# Nanobody replacements at the interface with an HTH arsR-type domain

The target was an HTH arsR-type domain-containing protein from Alphaproteobacteria.

Target sequence: MANYSASDSATLDRAFHALGDATRRGVIAQLSLGEASIAELAEPYDMALPSFLQHVRVLEKAGLVSSRKEGRVRHCRLEAARLAELKSWITQYQQAWAARLDRLDTFLNATDPKKDT

Starting nanobody, numbered sequentially along the chain: QVQLVESGGGLVQAGGSLRLSCAASGRTEDIFTMGWFRQAQGKEREFVATIKLRKGKPYYTNSVKGRFTISRDDATNTVYLQMNSLKPEDTAIYYCAAYSDEEGDDDDWDDYFNYWGQGTQVTVSS

Structure prediction before any mutation:
Amino acid sequence: MANYSASDSATLDRAFHALGDATRRGVIAQLSLGEASIAELAEPYDMALPSFLQHVRVLEKAGLVSSRKEGRVRHCRLEAARLAELKSWITQYQQAWAARLDRLDTFLNATDPKKDT
Amino acid sequence: QVQLVESGGGLVQAGGSLRLSCAASGRTEDIFTMGWFRQAQGKEREFVATIKLRKGKPYYTNSVKGRFTISRDDATNTVYLQMNSLKPEDTAIYYCAAYSDEEGDDDDWDDYFNYWGQGTQVTVSS
């Protein structure tokens, strides 16, 4: 059972959906290095700006990206807290699996003593 | 601010051609993209063609690809939309639009772009 304390099911769905796209992961990667304007984020992508803006909107609705004005320019920033929530969800299952492997190792050592000659 | 002035709309028979012009003035040095959107009666505004100004790269929505050509004149900050082989379904108000990272007068993200012309009617009769 996932004990995910930070969000409801819809929020988790939006966040994982948002990361299921290479363009959106590329935006996340760029914002991990610092804030950027829309034009800066769009520059490496060969697509119409309206199409790129839809990717940003998906990231904003997922809570992974936010924007603010700095002077007259709007800057996007990464919302690392949302990523931490996703990491927590993933980590709980990795830890459960690691614990299962430790119990298996203990069992094998206890039930399969070195009988070979 | 950026001001956009369109011209070139009108009435044309199916199969005909029109050329729209959009001149930008004001603080134009930060414009990243210019282009055209259209809104048919009872429908949402849709992207038609845009051009990224740095490299001059054009993009088109699928329904106009091969029939419409967007181009620009850097000396006059003017963008053109050549519309050939027009169909009745191309009937709409056509808006020139521009995007800049600088805040414009319009804060509605639903329209994608922050500077808009007044629109020009294009009517294609069958």

All structures and effects on binding were computed, not measured, with each outcome reflecting how a structure prediction model rated the interface.

## Contacts around the target's D46–R57 segment

The first candidate, W109E/F113Y, was a far poorer predicted binder than the starting design. In the binder's CDR3, W109 had rested against target R74 and hydrogen-bonded through its backbone to R57, while F113 had covered target L49 and P50. The candidate could not be placed reliably on the target. Losing the large ring or adding a hydroxyl at a nonpolar patch could each have contributed.

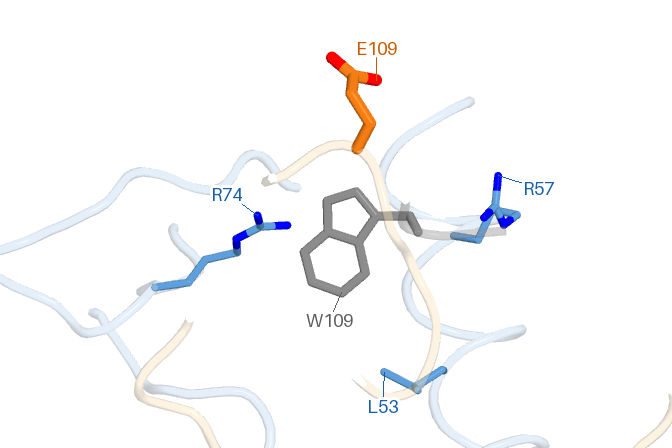
W109E overlaid on the earlier design's pose near target L53, R57 and R74, with the old side chain gray, the new one orange and target residues blue. Each close-up shows one of several predicted models, with close polar atoms joined by dashes; the discussion ignores those that don't recur across predictions.

Y59A/D110E also gave a far poorer predicted binder. Y59, in CDR2, had hydrogen-bonded to target D46 and lain along the loop from D46 to A48, and D110, in CDR3, had formed a salt bridge with target R57. No dependable complex emerged. Glutamate kept the charge at position 110, whereas alanine removed both ring and hydroxyl, making Y59A the more plausible cause.

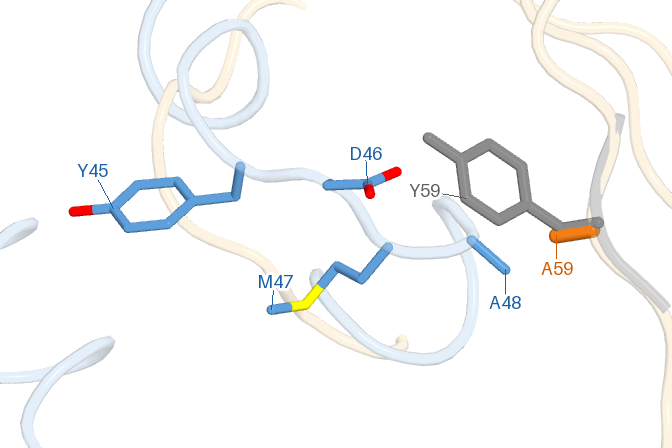
Y59A overlaid on the earlier design's pose, with target Y45, D46, M47 and A48.

With T33Q/Y112D, the nanobody was a far poorer predicted binder, and its position was uncertain. T33 in CDR1 and Y112 in CDR3 had touched the target's helical leucines L49 and L53, respectively. A short, charged aspartate would be expected to cover leucine badly, although the longer glutamine may also have mattered.

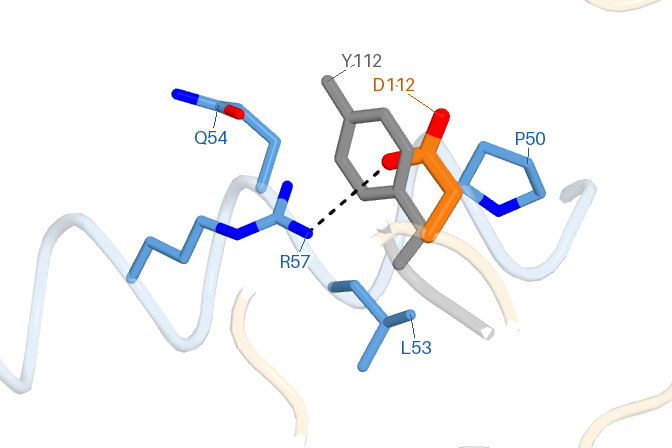
Y112D with target P50, L53, Q54 and R57.

## CDR3 beside the target's strands

E102Y/D108I produced a better predicted binder and became the incumbent, the design on which further replacements were made. Binder E102 had only grazed target R72 and V73, whereas the tyrosine settled against V73. D108 had lacked a persistent partner, and the isoleucine brushed target I38 and R74. Exchanging two little-used acids for more hydrophobic side chains probably improved burial, but their shares could not be separated.

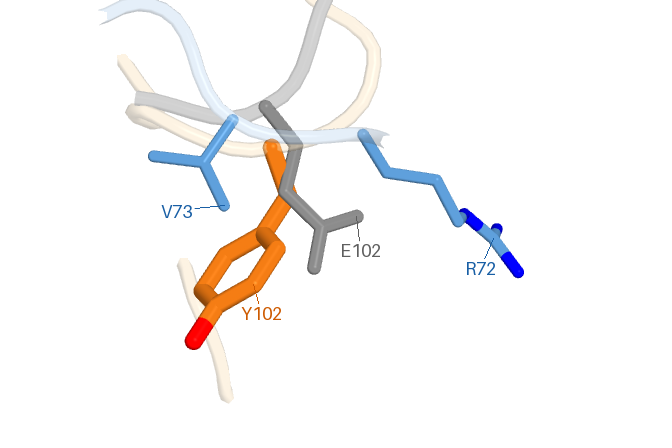
E102Y with target R72 and V73.

The candidate D101E/Y102E was a far poorer predicted binder than this incumbent and had no reliable binding orientation. Binder D101 had hydrogen-bonded to target S37 and to the backbones of I38 and A39, while its own backbone paired with that of R74. Y102E gave up the contact with target V73, but only restored a residue that the starting design had tolerated. This suggested that the extra methylene at position 101 was the larger problem.

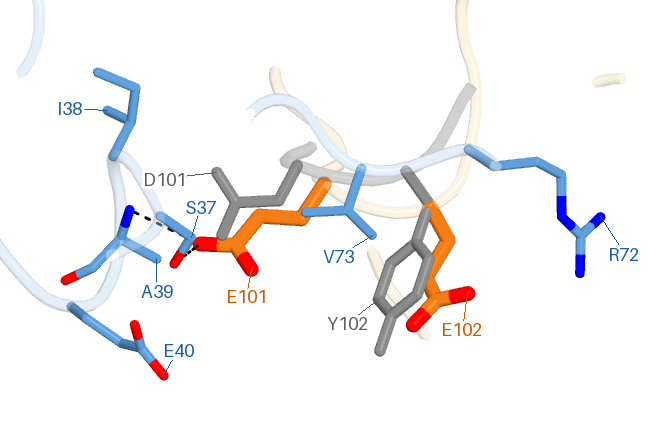
D101E/Y102E with target S37, I38, A39, E40, R72 and V73.

## The helical face and its adjoining loops

R54L/F113L yielded a far poorer predicted binder. R54, in CDR2, had formed a salt bridge with target E43, and F113 had spanned target L49, P50 and L53. Leucine could neither pair with the acid nor offer the breadth of a phenyl ring. Because the modelled complex was unreliable, neither loss could be singled out.

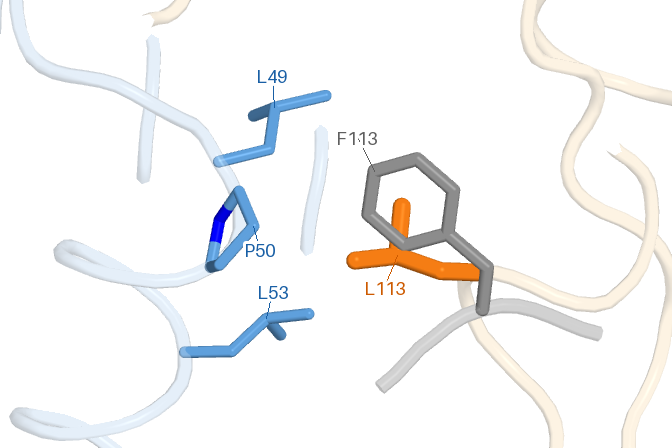
F113L with target L49, P50 and L53.

D101E/D110A was likewise a far poorer predicted binder. E101 still hydrogen-bonded to target S37 and the A39 backbone, but the bonds to the I38 and R74 backbones disappeared. D110 had held no lasting contact in the incumbent, and alanine only skimmed target L53 and R57. A new salt bridge between binder D106 and target R74 did not compensate. Both candidates containing D101E thus pointed to a site sized for aspartate, though neither tested that replacement alone.

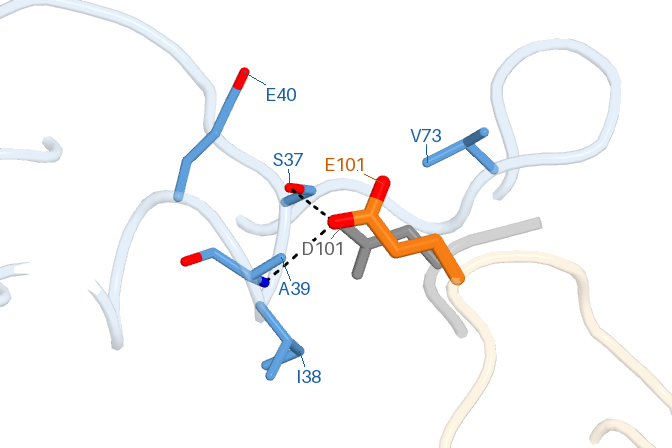
D101E with target S37, I38, A39, E40 and V73.

Combining Y59W with D110E made a far poorer predicted binder that could not be positioned with confidence. Tryptophan kept an aromatic ring for the target's D46–A48 loop, but was bulkier and lacked tyrosine's hydroxyl. Since neither alanine nor tryptophan had served, the loop may favor tyrosine specifically. However, both candidates also carried D110E, so an effect of that residue on CDR3 shape remained possible.

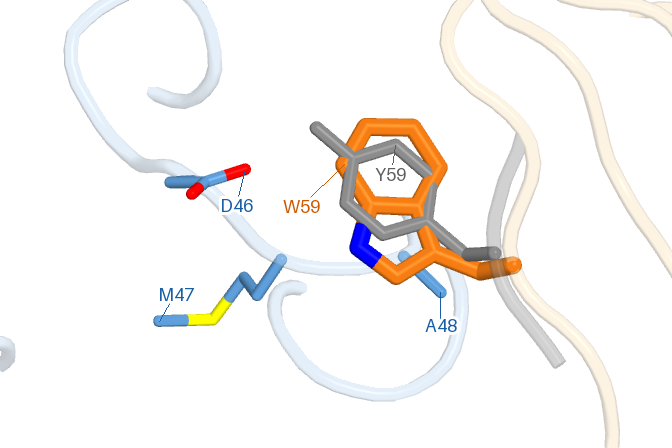
Y59W with target D46, M47 and A48.

The CDR2 pair T50I/R54Y resulted in a far poorer predicted binder, again without a trustworthy complex. Binder T50 had sat against target P50, where the larger isoleucine may have caused crowding. Tyrosine at position 54, like leucine before it, removed the positive charge that had paired with target E43.

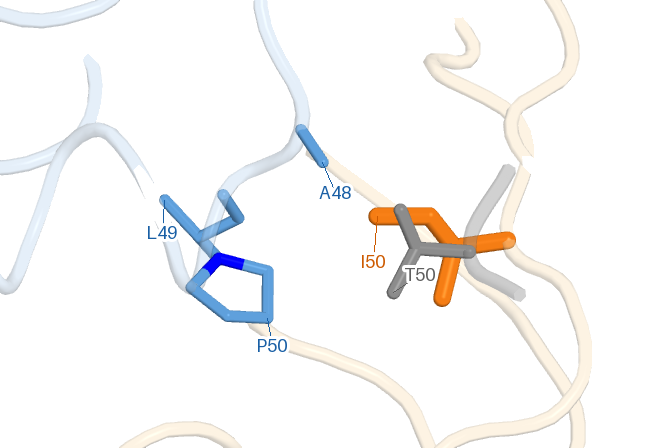
T50I with target A48, L49 and P50.

## Target L49 and the S67–R74 segment

T33E/E103Y was a better predicted binder and took over as the incumbent. In CDR1, E33 kept the contact with target L49 and added a hydrogen bond to its backbone. In CDR3, Y103 gave up the glutamate's salt bridge with target R72, but retained the backbone pairing, added another bond from its backbone to R72 and lay against R74. Aromatic rings often sit well against arginine. Elsewhere, binder W109 reached target K69, while the bonds from binder K52 to the Y45 backbone and from D101 to the R74 backbone were lost. Either replacement could have driven the net gain.

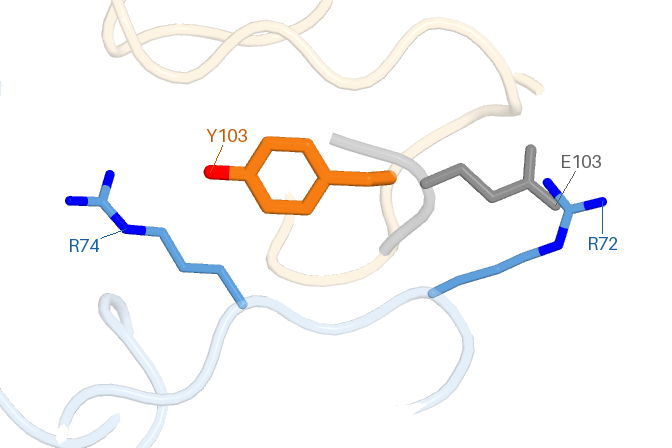
E103Y with target R72 and R74.

The CDR3 candidate D106L/W109T proved a better predicted binder and was carried forward. D106 had had no regular partner, whereas L106 hydrogen-bonded through its backbone to target K69. Threonine abandoned the tryptophan's contacts with target R68, K69 and R74, showing that the ring was dispensable in this setting. Binder D101 regained its backbone pairing with R74 and shifted from A39 toward I38, and Y103 gained contact with K69 while losing its extra bond to R72. The benefit therefore seemed to come from a rearranged loop, in which binder I108 now lay along the target strand.

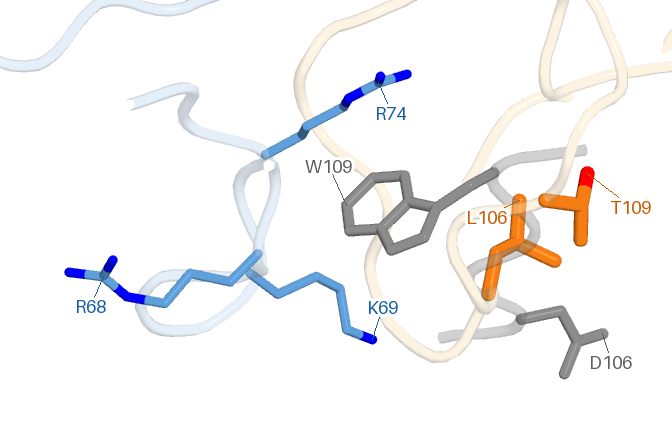
D106L/W109T with target R68, K69 and R74.

Against this incumbent, Y103Q/Y112F was a poorer predicted binder. Q103 preserved the contacts with target K69 and R74 and the backbone pairing with R72, but lost the tyrosine's hydrogen bond to R74. F112 left target P50 and engaged L53, Q54 and R57, while binder D101 slid from I38 to A39. Losing either tyrosine may have loosened the fit.

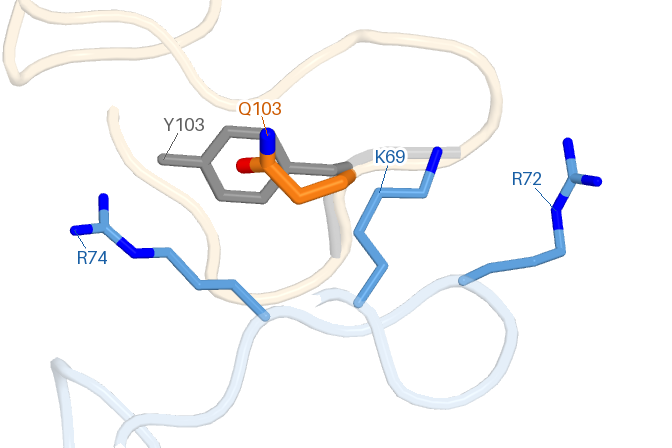
Y103Q with target K69, R72 and R74.

L106G/I108S also made a poorer predicted binder. I108 had covered target S67, R68, K69 and R74, and L106 had bonded to K69, but neither small replacement kept a stable contact. Binder D101 lost its backbone pairing with R74, Y102 moved from R72 to V73, and T109 gained a bond from its backbone to R74. Less nonpolar surface and a more flexible loop were both plausible explanations.

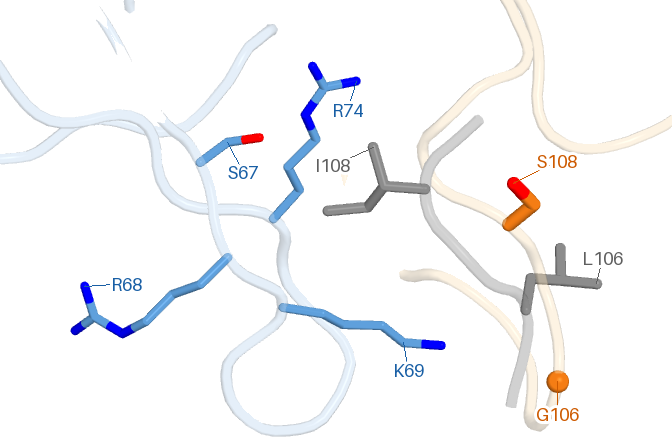
L106G/I108S with target S67, R68, K69 and R74.

## CDR3 at target I38, L53 and R72

Introducing D101F/Y112E gave a far poorer predicted binder. F101 merely touched target A39, forfeiting all of the aspartate's hydrogen bonds, and E112 kept contact with target P50 but not L53. Binder F32 also lost target A42, and Y103 lost its hydrogen bond to R74. The chemistry appeared mismatched at both sites, with a ring facing hydrogen-bond donors and an acid facing nonpolar residues.

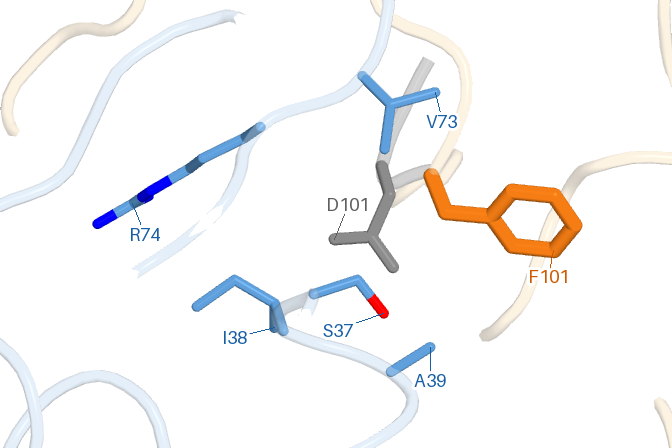
D101F with target S37, I38, A39, V73 and R74.

Y102L/Y103W was a poorer predicted binder. L102 still touched target R72, and W103 still met K69 and R74 and paired with the R72 backbone. However, the tyrosines' hydrogen bonds to R72 and R74 were gone, and a new contact between binder Y99 and target L53 did not offset the change. As with Y103Q, the result suggested that tyrosine's hydroxyl added something beyond surface coverage.

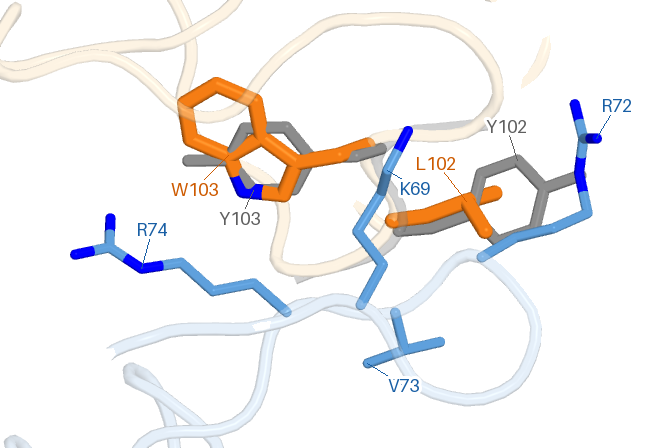
Y102L/Y103W with target K69, R72, V73 and R74.

With Y99L/D105N, the candidate was a far poorer predicted binder, and its placement was unresolved. Binder Y99 had bridged target I38 and L49, and D105 had formed a salt bridge with target R72. Leucine may have been too short to span the gap, and asparagine removed the charge.

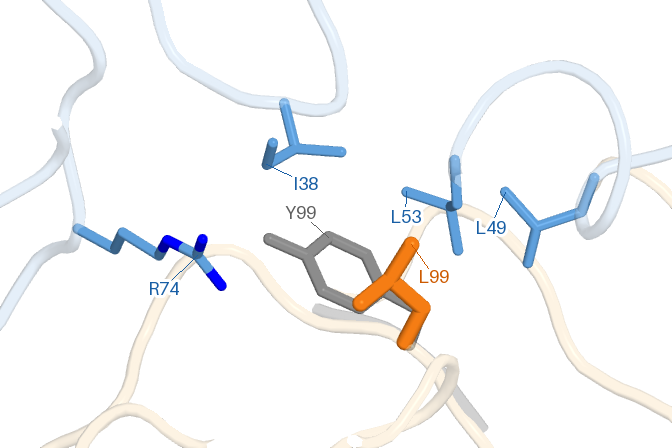
Y99L with target I38, L49, L53 and R74.

## The overall interface

The best design carried T33E/E102Y/E103Y/D106L/D108I/W109T. It was a far better predicted binder than the starting nanobody, and its interface was modelled with confidence.

Its sequence: QVQLVESGGGLVQAGGSLRLSCAASGRTEDIFEMGWFRQAQGKEREFVATIKLRKGKPYYTNSVKGRFTISRDDATNTVYLQMNSLKPEDTAIYYCAAYSDYYGDLDITDDYFNYWGQGTQVTVSS

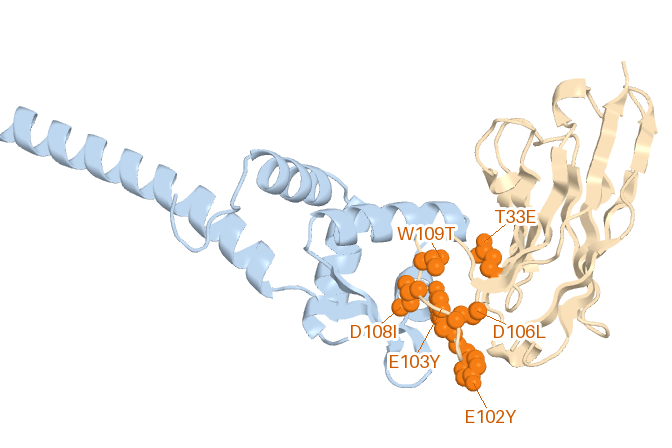
The final complex, with the target pale blue, the binder pale orange and side chains that differ from the start as orange spheres.

Because replacements came in pairs, the preferences at individual positions remained inferences. The predictions favored aromatic cover for the target's nonpolar patch at I38, L49, P50 and L53, supplied by binder Y99, Y112 and F113 alongside the unvaried F32, F37 and F47. They also favored a compact residue at binder position 50 and an aspartate at 101, which bonded to target S37 and the following backbone.

Along target S67–R74, the preferred CDR3 had hydrogen-bonding tyrosines at 102 and 103, aliphatic residues at 106 and 108, and an acid at 105 facing R72. Target E43 and D46 were matched by basic binder R54 and K57, with Y59 along the D46–A48 loop and E33 bonding to the L49 backbone.

The predictions disfavored enlarging D101, placing acids at 112, shrinking the hydrophobic side chains at 99, 108 and 113, and removing the charges of R54 or D105. Every candidate that altered Y59 or D110 also fared much worse, although the contacts did not clearly explain a need for D110.